Fitting an antibody to a charged helical surface on a Segatella protein

The site on this Segatella nucleotidyltransferase domain-containing protein posed a problem of mixed chemistry. Its helices set many carboxylates among arginines, aromatic rings and aliphatic side chains, so a binder had to cover greasy surface without stranding charges away from water.

Target sequence: MEKKQIIEAMHNRLHEIDPHAKAILFGSRARGTEHEGSDWDVLILLDKPKVTLQDYDKYSYPLRELGWDIDEIINPILFSKKEWEENHYTLFNHNINKEGIAIIKGVTKTTAQQLAYERTTRGRQPHNS

Starting antibody Fv: VH: QVQLQQSDAELVKPGASVKISCKASGYTFTSYSMHWVKQKPEQGLEWIGYINPRDGDTKYNEKFKGKATLTADKSSSTAYMQLNSLTSEDSAVYFCKMRSQHYWGQGTTLTVSS VL: DIVMTQSQKFMSTSLGNRVSVTCKASQNVLGALAWFQQKPGQSPKTLIYSSSKRASGVPDRFTGSGSGTDFTLTINNVQSEDLAEYFCQQSLRTQRTFGGGTKLEIK

In silico complex, binder last:
């Protein structure tokens, strides 16, 4: 499958789980520096105060299942919107806001990259993954 | 070396229940979903559902809700499918499969006859 | 449900020929499509997944192509062991669905 199709497939699977969840592709696949076999790193933002253990099974497993069907390695990482805001000072947060690609229908939207950039306002750093 | 070994063929009467097993070996059982597929003679394949053996979470084809119940036993690395209220329409070969599309069990033939 | 249609229920060919098995999805499945081979009395075997990727141990004379709604399994240089039924399956949705199958006969 093409990169655009894989991103759309992840969107479709996430929408089945929760139409209100937001996802951002990051890492080499978002930067365009990937090689054959590079992982698909996906940040999932939940509209709730805190991520629970049940959320990991609910959101993470169906995306990994999709990956197995298409021979891609999908690595979901979960935050609530609140936890993501509290994490704004990390290099991890900064890198995602700088280079992340929104996983939404119609992945050619430059506004998705602009929104990710505007949210960073400055200098956030994620934890090492 | 991945192997999915299913239980033997079953001959049962209408109205009964049956429990088909699928014993997994050669991989970490809790790391991958176990899927189940129905095949009627001279007909196509139907996806029944899957179970996540880690926490027991299941997804079902709507057509099989109430008919099939999927369970898993982590200690024996065995997945189970129970079929209830059997009719002749349930006569089929049932397969377990792992990693969605890569490894299949040998199939279990179910015959429902009065 | 996404309906998968294999319009050819039966196909006949000769050794060494090329044959193409078609599959049509009722909705765009992108490339989340697999092809299985089932020989008489056996379990299905995965040939192709992700529309065009060959499973381990599958000869390169089997190729998958297409995307969106129209998909093709092509068997080049048909061999006697290719006598089987061939199924497509989409996995874009959690609810997987299969095509009705195409039986290949070798004359």
């Amino acid at each position: 499958m093409e990169k655009k199709q894989i991103i759309e497939a992840m969107h479709n699977r996430l929408h089945e789980i929760d139409p209100h969840a937001k996802a951002i592709l990051f890492g080499s696949r978002a930067r365009g520096t990937e090689h054959e076999g590079s992982d698909w790193d996906v940040l999932i933002l939940l509209d709730k105060p805190k991520v629970t253990l049940q959320d990991y099974d609910k959101y993470s497993y169906p995306l990994r299942e999709l990956g197995w069907d298409i021979d891609e390695i999908i690595n979901p990482i979960l935050f609530s919107k609140k936890e993501w805001e509290e994490n704004h000072y990390t290099l991890f947060n900064h890198n995602i806001n700088k280079e992340g690609i929104a996983i939404i229908k119609g992945v050619t939207k430059t506004t998705a990259q602009q929104l990710a950039y505007e949210r960073t306002t400055r200098g956030r750093q994620p934890h090492n993954s | 070396q991945v192997q999915l070994q299913q239980s033997d063929a079953e001959l049962v009467k209408p109205g009964a229940s049956v429990k088909i097993s699928c014993k997994a070996s050669g991989y970490t059982f809790t790391s991958y979903s176990m899927h189940w597929v129905k095949q009627k003679p001279e007909q196509g394949l139907e996806w029944i559902g899957y179970i996540n053996p880690r926490d027991g979470d299941t997804k079902y084809n709507e057509k099989f809700k109430g008919k099939a119940t999927l369970t898993a036993d982590k200690s024996s690395s065995t997945a189970y499918m129970q079929l209830n209220s059997l009719t002749s329409e349930d006569s089929a070969v049932y397969f377990c499969k792992m990693r969605s599309q890569h490894y299949w069990g040998q199939g279990t033939t179910l015959t429902v006859s009065s | 449900d996404i309906v998968m249609t294999q319009s050819q229920k039966f196909m006949s060919t000769s050794l060494g020929n090329r044959v193409s098995v078609t599959c049509k999805a009722s909705q765009n499945v992108l490339g989340a499509l697999a092809w299985f081979q089932q020989k008489p009395g056996q379990s299905p075997k995965t040939l192709i997944y992700s529309s065009s990727k060959r499973a381990s141990g599958v000869p390169d004379r089997f190729t998958g192509s297409g995307s969106g709604t129209d998909f093709t399994l092509t068997i080049n240089n048909v061999q006697s062991e290719d006598l089987a039924e061939y199924f497509c399956q989409q996995s874009l949705r959690t609810q997987r669905t299969f095509g009705g199958g195409t039986k290949l006969e070798i004359k």

All structures and binding effects described here were computed, not measured. Numbering runs sequentially along each chain; antibody residues are marked VH or VL, and unmarked residues are the target's.

In the starting model, VH faced Tyr61, Glu65 and Trp68, while VL reached Glu8, Ala9, Arg13, Glu16 and Ile70. Both met Asp69. Each variant was built from and compared with the template, the best design up to that point.

1. The predicted binding outcome for VH S33L with VH Q101P was a loss. VH Ser33 had hydrogen-bonded to Glu65 and, through its backbone, to Tyr61; leucine instead lay against Pro62. The proline made no lasting contact, and the antibody shifted. Either leucine's bulk or proline's rigidity could have been responsible.

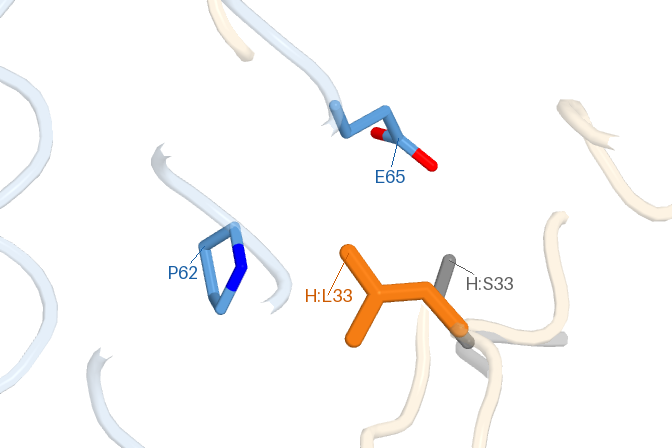
VH S33L beside Pro62 and Glu65, with the old binder overlaid on the new pose (old side chain gray, new orange, target blue). Throughout, dashed lines are the polar contacts of just the one model drawn; a bond that most other predictions lack is treated as absent in the text.

2. With VH Y32D, the modelled affinity held steady. Aspartate gave up the tyrosine's contact with Trp68 and only grazed Tyr61. The antibody repositioned, and VH Arg99 replaced VH His35 as a partner for Glu65, possibly compensating. The template was kept.

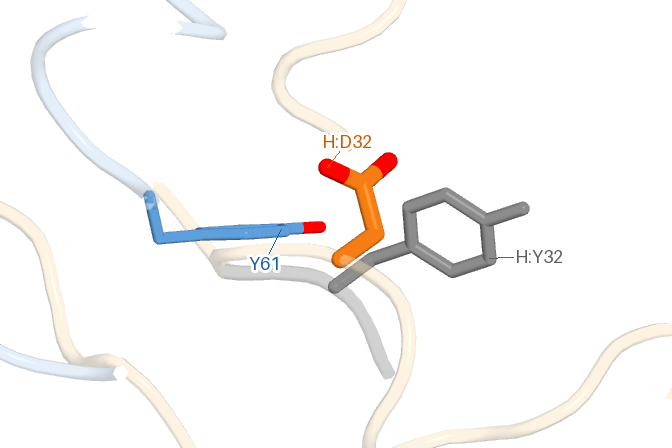
VH Y32D near Tyr61, with the old binder overlaid on the new pose.

3. After VH S100N and VL S91R, the computed affinity was lower. Asparagine lost the serine's hydrogen bond to Asp69, while arginine merely preserved the existing contacts with Arg13 and Asp69, adding no salt bridge. VL Ser50 also lost its bond to the Ile70 backbone. Larger side chains may have fitted poorly around Asp69.

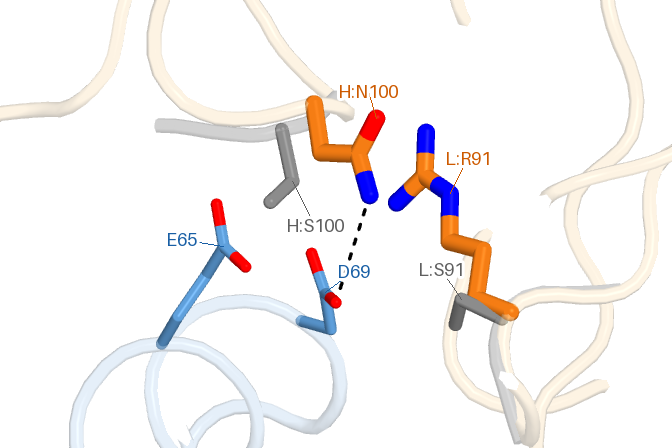
VL S91R and VH S100N with Glu65 and Asp69.

4. For the variant with VL L30P and VL G31D, predicted binding declined sharply. VL Leu30 had rested against Glu8 and Ala9, and VL Gly31 had skimmed Met1 and Gln5. No reliable bound structure emerged, so a distorted CDR-L1 and repulsion from Glu8 remained only possibilities.

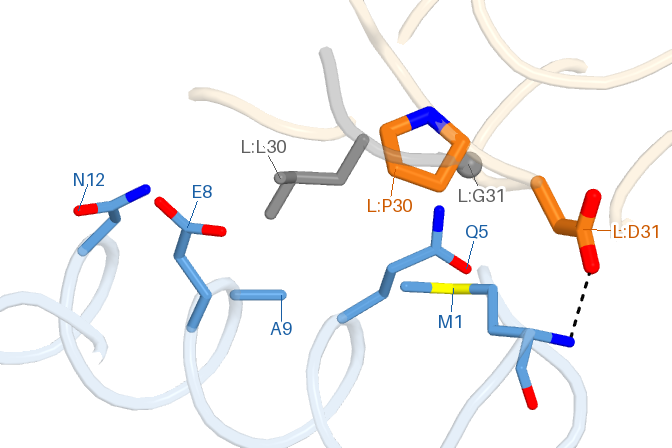
VL L30P and VL G31D with Met1, Gln5, Glu8, Ala9 and Asn12.

5. VH D57T with VL A32V gave what was likely a better binder, by prediction. Alanine had scarcely reached Met1 and Ile70, whereas valine nestled against both and Leu66, plausibly burying more hydrophobic surface. VH position 57 made no lasting contact either way, although shedding negative charge near an acidic target may also have helped. Both changes entered the template.

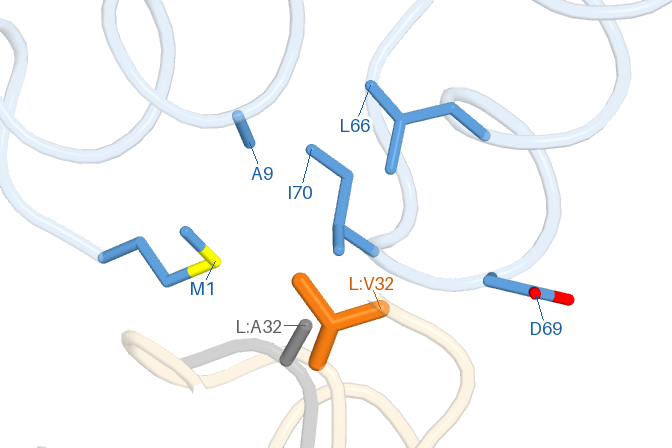
VL A32V among Met1, Ala9, Leu66, Asp69 and Ile70.

6. When the binder carried VH R54K and VL T94Y, its expected affinity fell. Lysine failed to maintain the arginine's salt bridge to the target's Asp57. Tyrosine kept the backbone bond to Glu16 but traded threonine's side-chain hydrogen bond for packing. Either lost polar interaction could have mattered.

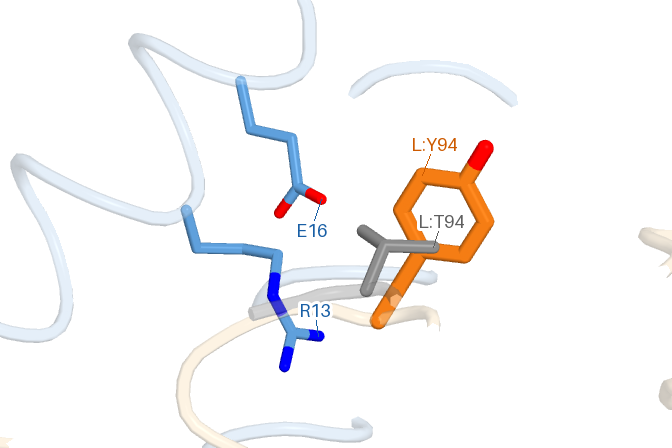
VL T94Y beside Arg13 and Glu16.

7. The computed outcome for VH S100G was a wash, leaving the template unchanged. Glycine gave up the hydrogen bond to Asp69 and only brushed Trp68. That bond thus seemed dispensable, and its loss alone was unlikely to explain variant 3.

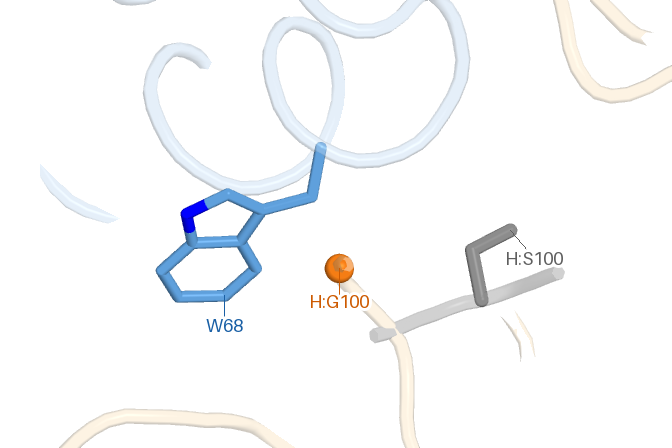
VH S100G near Trp68, with the old binder overlaid on the new pose.

8. Through VH N52I, the predicted affinity rose. In the template, asparagine had only grazed the target's Asp57; isoleucine settled against Tyr61. Covering that ring with a nonpolar side chain apparently outweighed the loss of the backbone bond from VH Ser33 to Tyr61. This variant became the template.

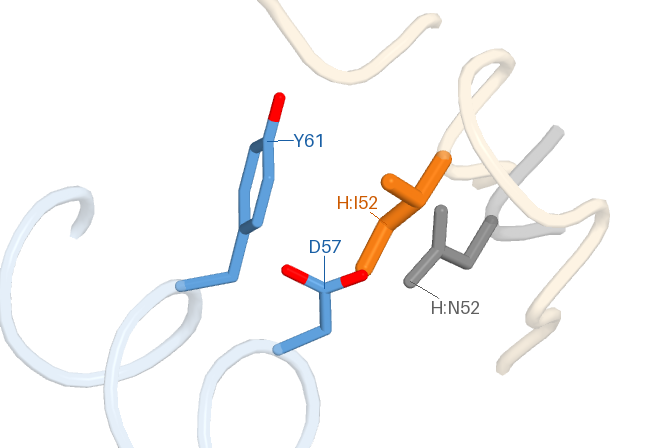
VH N52I with the target's Asp57 and Tyr61.

9. After VH Y50L and VL V32R, the modelled affinity was far lower. The tyrosine had made only glancing contact with Pro62, while the valine had sat among Met1, Leu66 and Ile70. No dependable complex was obtained. A long, charged arginine in that greasy niche was the likelier culprit, though it was never tried alone.

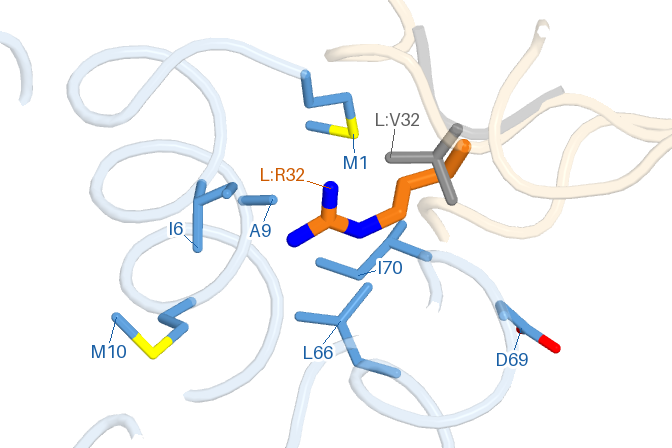
VL V32R overlaid on the earlier design's pose, among Met1, Ala9, Leu66, Asp69 and Ile70.

10. For the VL R93H variant, predicted affinity held steady. Both side chains stayed at the fringe of Arg13 and Glu16, suggesting that this position contributed little. A new hydrogen bond from VL Ser67 to Gln5 brought no evident benefit, and the change was not retained.

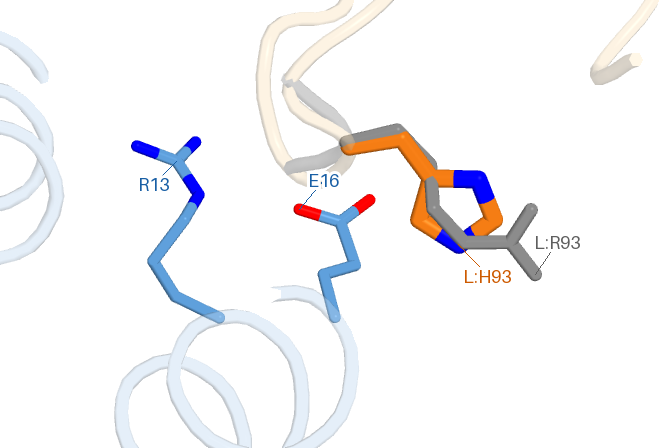
VL R93H near Arg13 and Glu16.

11. VL L30G with VL S91T gave a binder predicted to be poorer than the template. Glycine abandoned the leucine's contacts with Glu8 and Ala9, just skimming Gln5. Threonine preserved the serine's hydrogen bonds to Arg13 and Asp69. Lost packing offered the simplest explanation, but the added methyl group could not be excluded.

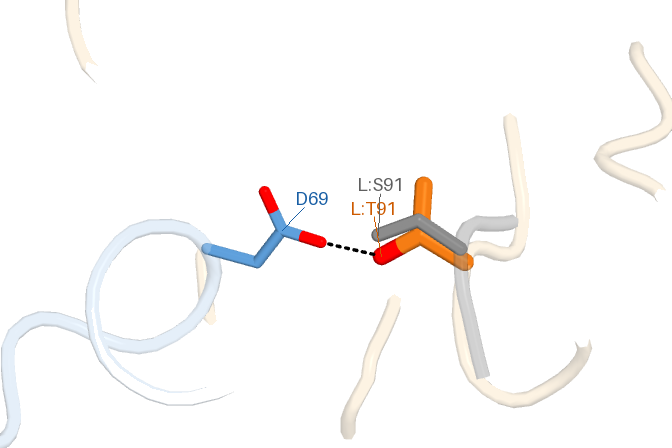
VL S91T beside Asp69.

12. With VH S33N and VH Q101R in place, expected affinity stayed level. Asparagine kept the hydrogen bond to Glu65, and arginine reached the Trp68 backbone, where glutamine had only brushed Asp69. The extra bond may just have repaid the cost of displacing water. Neither change was kept.

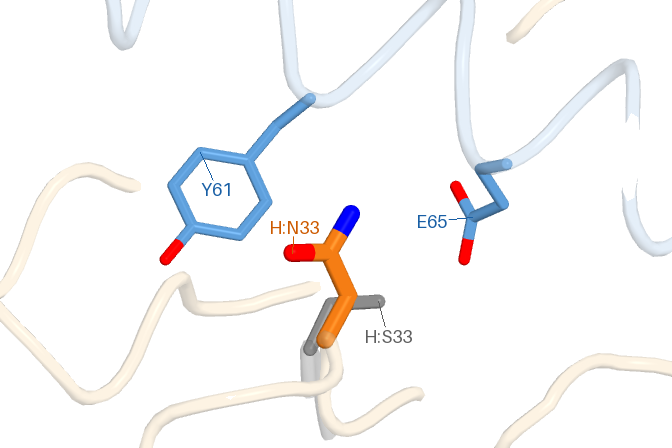
VH S33N with Tyr61 and Glu65.

13. The modelled outcome for VL L30F with VL V32P was a loss. Phenylalanine touched Glu8 and Asn12 instead of Glu8 and Ala9, and its backbone bonded to Gln5. Proline kept the valine's partners and added Ala9, while VH Ser100 let go of Asp69. These contacts did not readily explain the decline; strain in CDR-L1 might have.

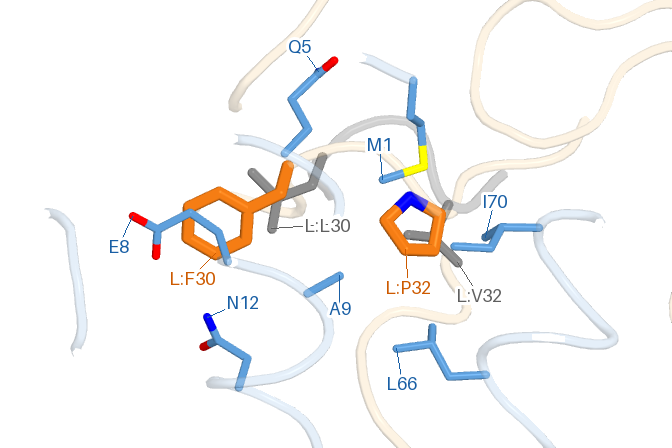
VL V32P and VL L30F with Met1, Gln5, Glu8, Ala9, Asn12, Leu66 and Ile70.

14. VH Y32F left the computed affinity about the same. Phenylalanine lay against Trp68 just as tyrosine had, so the hydroxyl appeared unnecessary. The template kept its tyrosine.

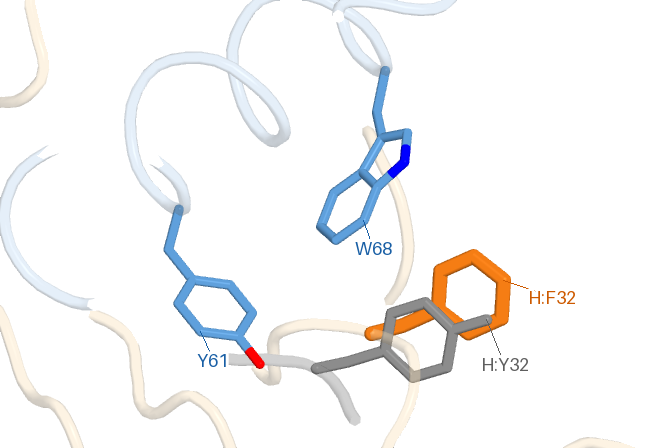
VH Y32F with Tyr61 and Trp68.

15. After VH S33E and VL S50F, predicted affinity was essentially unchanged, and neither was adopted. Glutamate lay against Tyr61 but put a like charge beside Glu65, which lost its bonds to VH positions 33 and 35 and to VL Arg96. Phenylalanine stayed against Ile70 without the serine's backbone bond to Asp69. New packing, including around the target's Asp57, may have offset these losses.

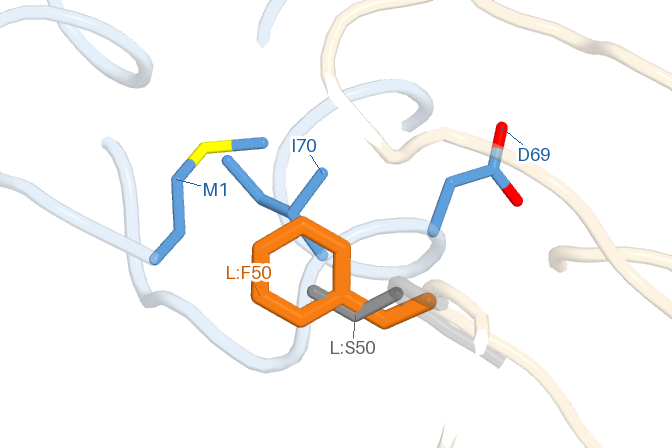
VL S50F with Met1, Asp69 and Ile70.

16. For the variant with VL S91T and VL T94D, modelled binding declined. Threonine at VL position 91 again preserved the serine's bonds. Aspartate gained a salt bridge to Arg13 but lost the hydrogen bonds to Glu16 and faced its negative charge. That exchange looked unfavorable, although VL S91T, shared with variant 11, may have contributed.

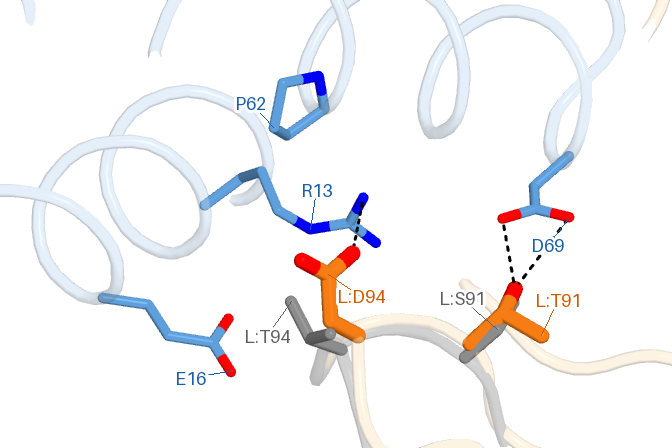
VL S91T and VL T94D with Arg13, Glu16, Pro62 and Asp69.

17. VH S33A with VH Q101L gave a binder predicted to surpass the template. Alanine surrendered the hydrogen bond to Glu65 but lay against Tyr61 and restored the backbone bond to it. Leucine made firmer contact with Asp69 than glutamine had, and VH Ile52 and VH Asp55 closed against the target's Asp57. The pair seemed to allow a snugger fit, and both were kept.

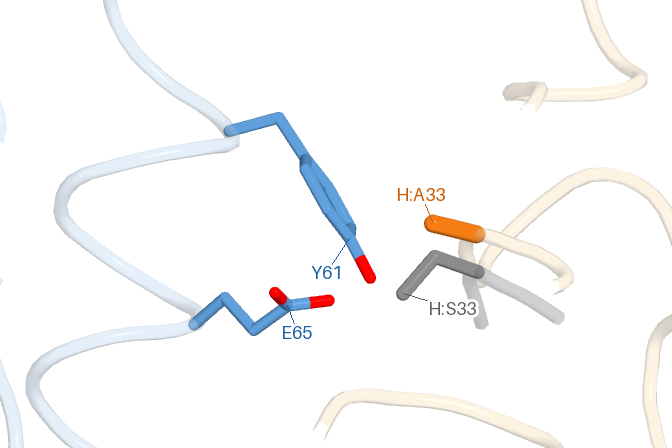
VH S33A with Tyr61 and Glu65.

Variant 17 was the best design overall, combining VH S33A, N52I, D57T and Q101L with VL A32V. Its predicted binding was far better than the starting antibody's, and its interface was modelled with confidence.

Final design: VH: QVQLQQSDAELVKPGASVKISCKASGYTFTSYAMHWVKQKPEQGLEWIGYIIPRDGTTKYNEKFKGKATLTADKSSSTAYMQLNSLTSEDSAVYFCKMRSLHYWGQGTTLTVSS VL: DIVMTQSQKFMSTSLGNRVSVTCKASQNVLGVLAWFQQKPGQSPKTLIYSSSKRASGVPDRFTGSGSGTDFTLTINNVQSEDLAEYFCQQSLRTQRTFGGGTKLEIK

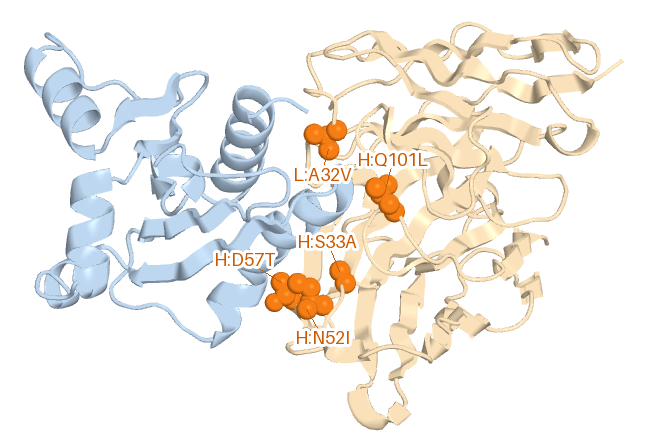
The final complex, with the target pale blue, the binder pale orange and side chains that differ from the start as orange spheres.

The predictions favored modest nonpolar side chains within a preserved polar network. The clearest case was VH Ile52 against Tyr61, the only improvement from a lone change. VL Val32 among Met1, Leu66 and Ile70, VH Ala33 against Tyr61 and VH Leu101 beside Asp69 fitted the same theme, though each arrived in a pair.

They also favored keeping VL Leu30 against Glu8 and Ala9, VL Ser91 bonded to Arg13 and Asp69, VL Thr94 bonded to Glu16, and VH Arg54 paired with the target's Asp57. VH His35 and VL Arg96 engaged Glu65 in the final model but were never varied. VH positions 32 and 100 and VL position 93 tolerated the single changes tried.

On the evidence of paired changes, the predictions argued against proline or added charge at VL positions 30 to 32, larger residues at VL position 91, and tyrosine or aspartate facing Glu16. Additional hydrogen bonds or salt bridges did not by themselves assure a predicted gain.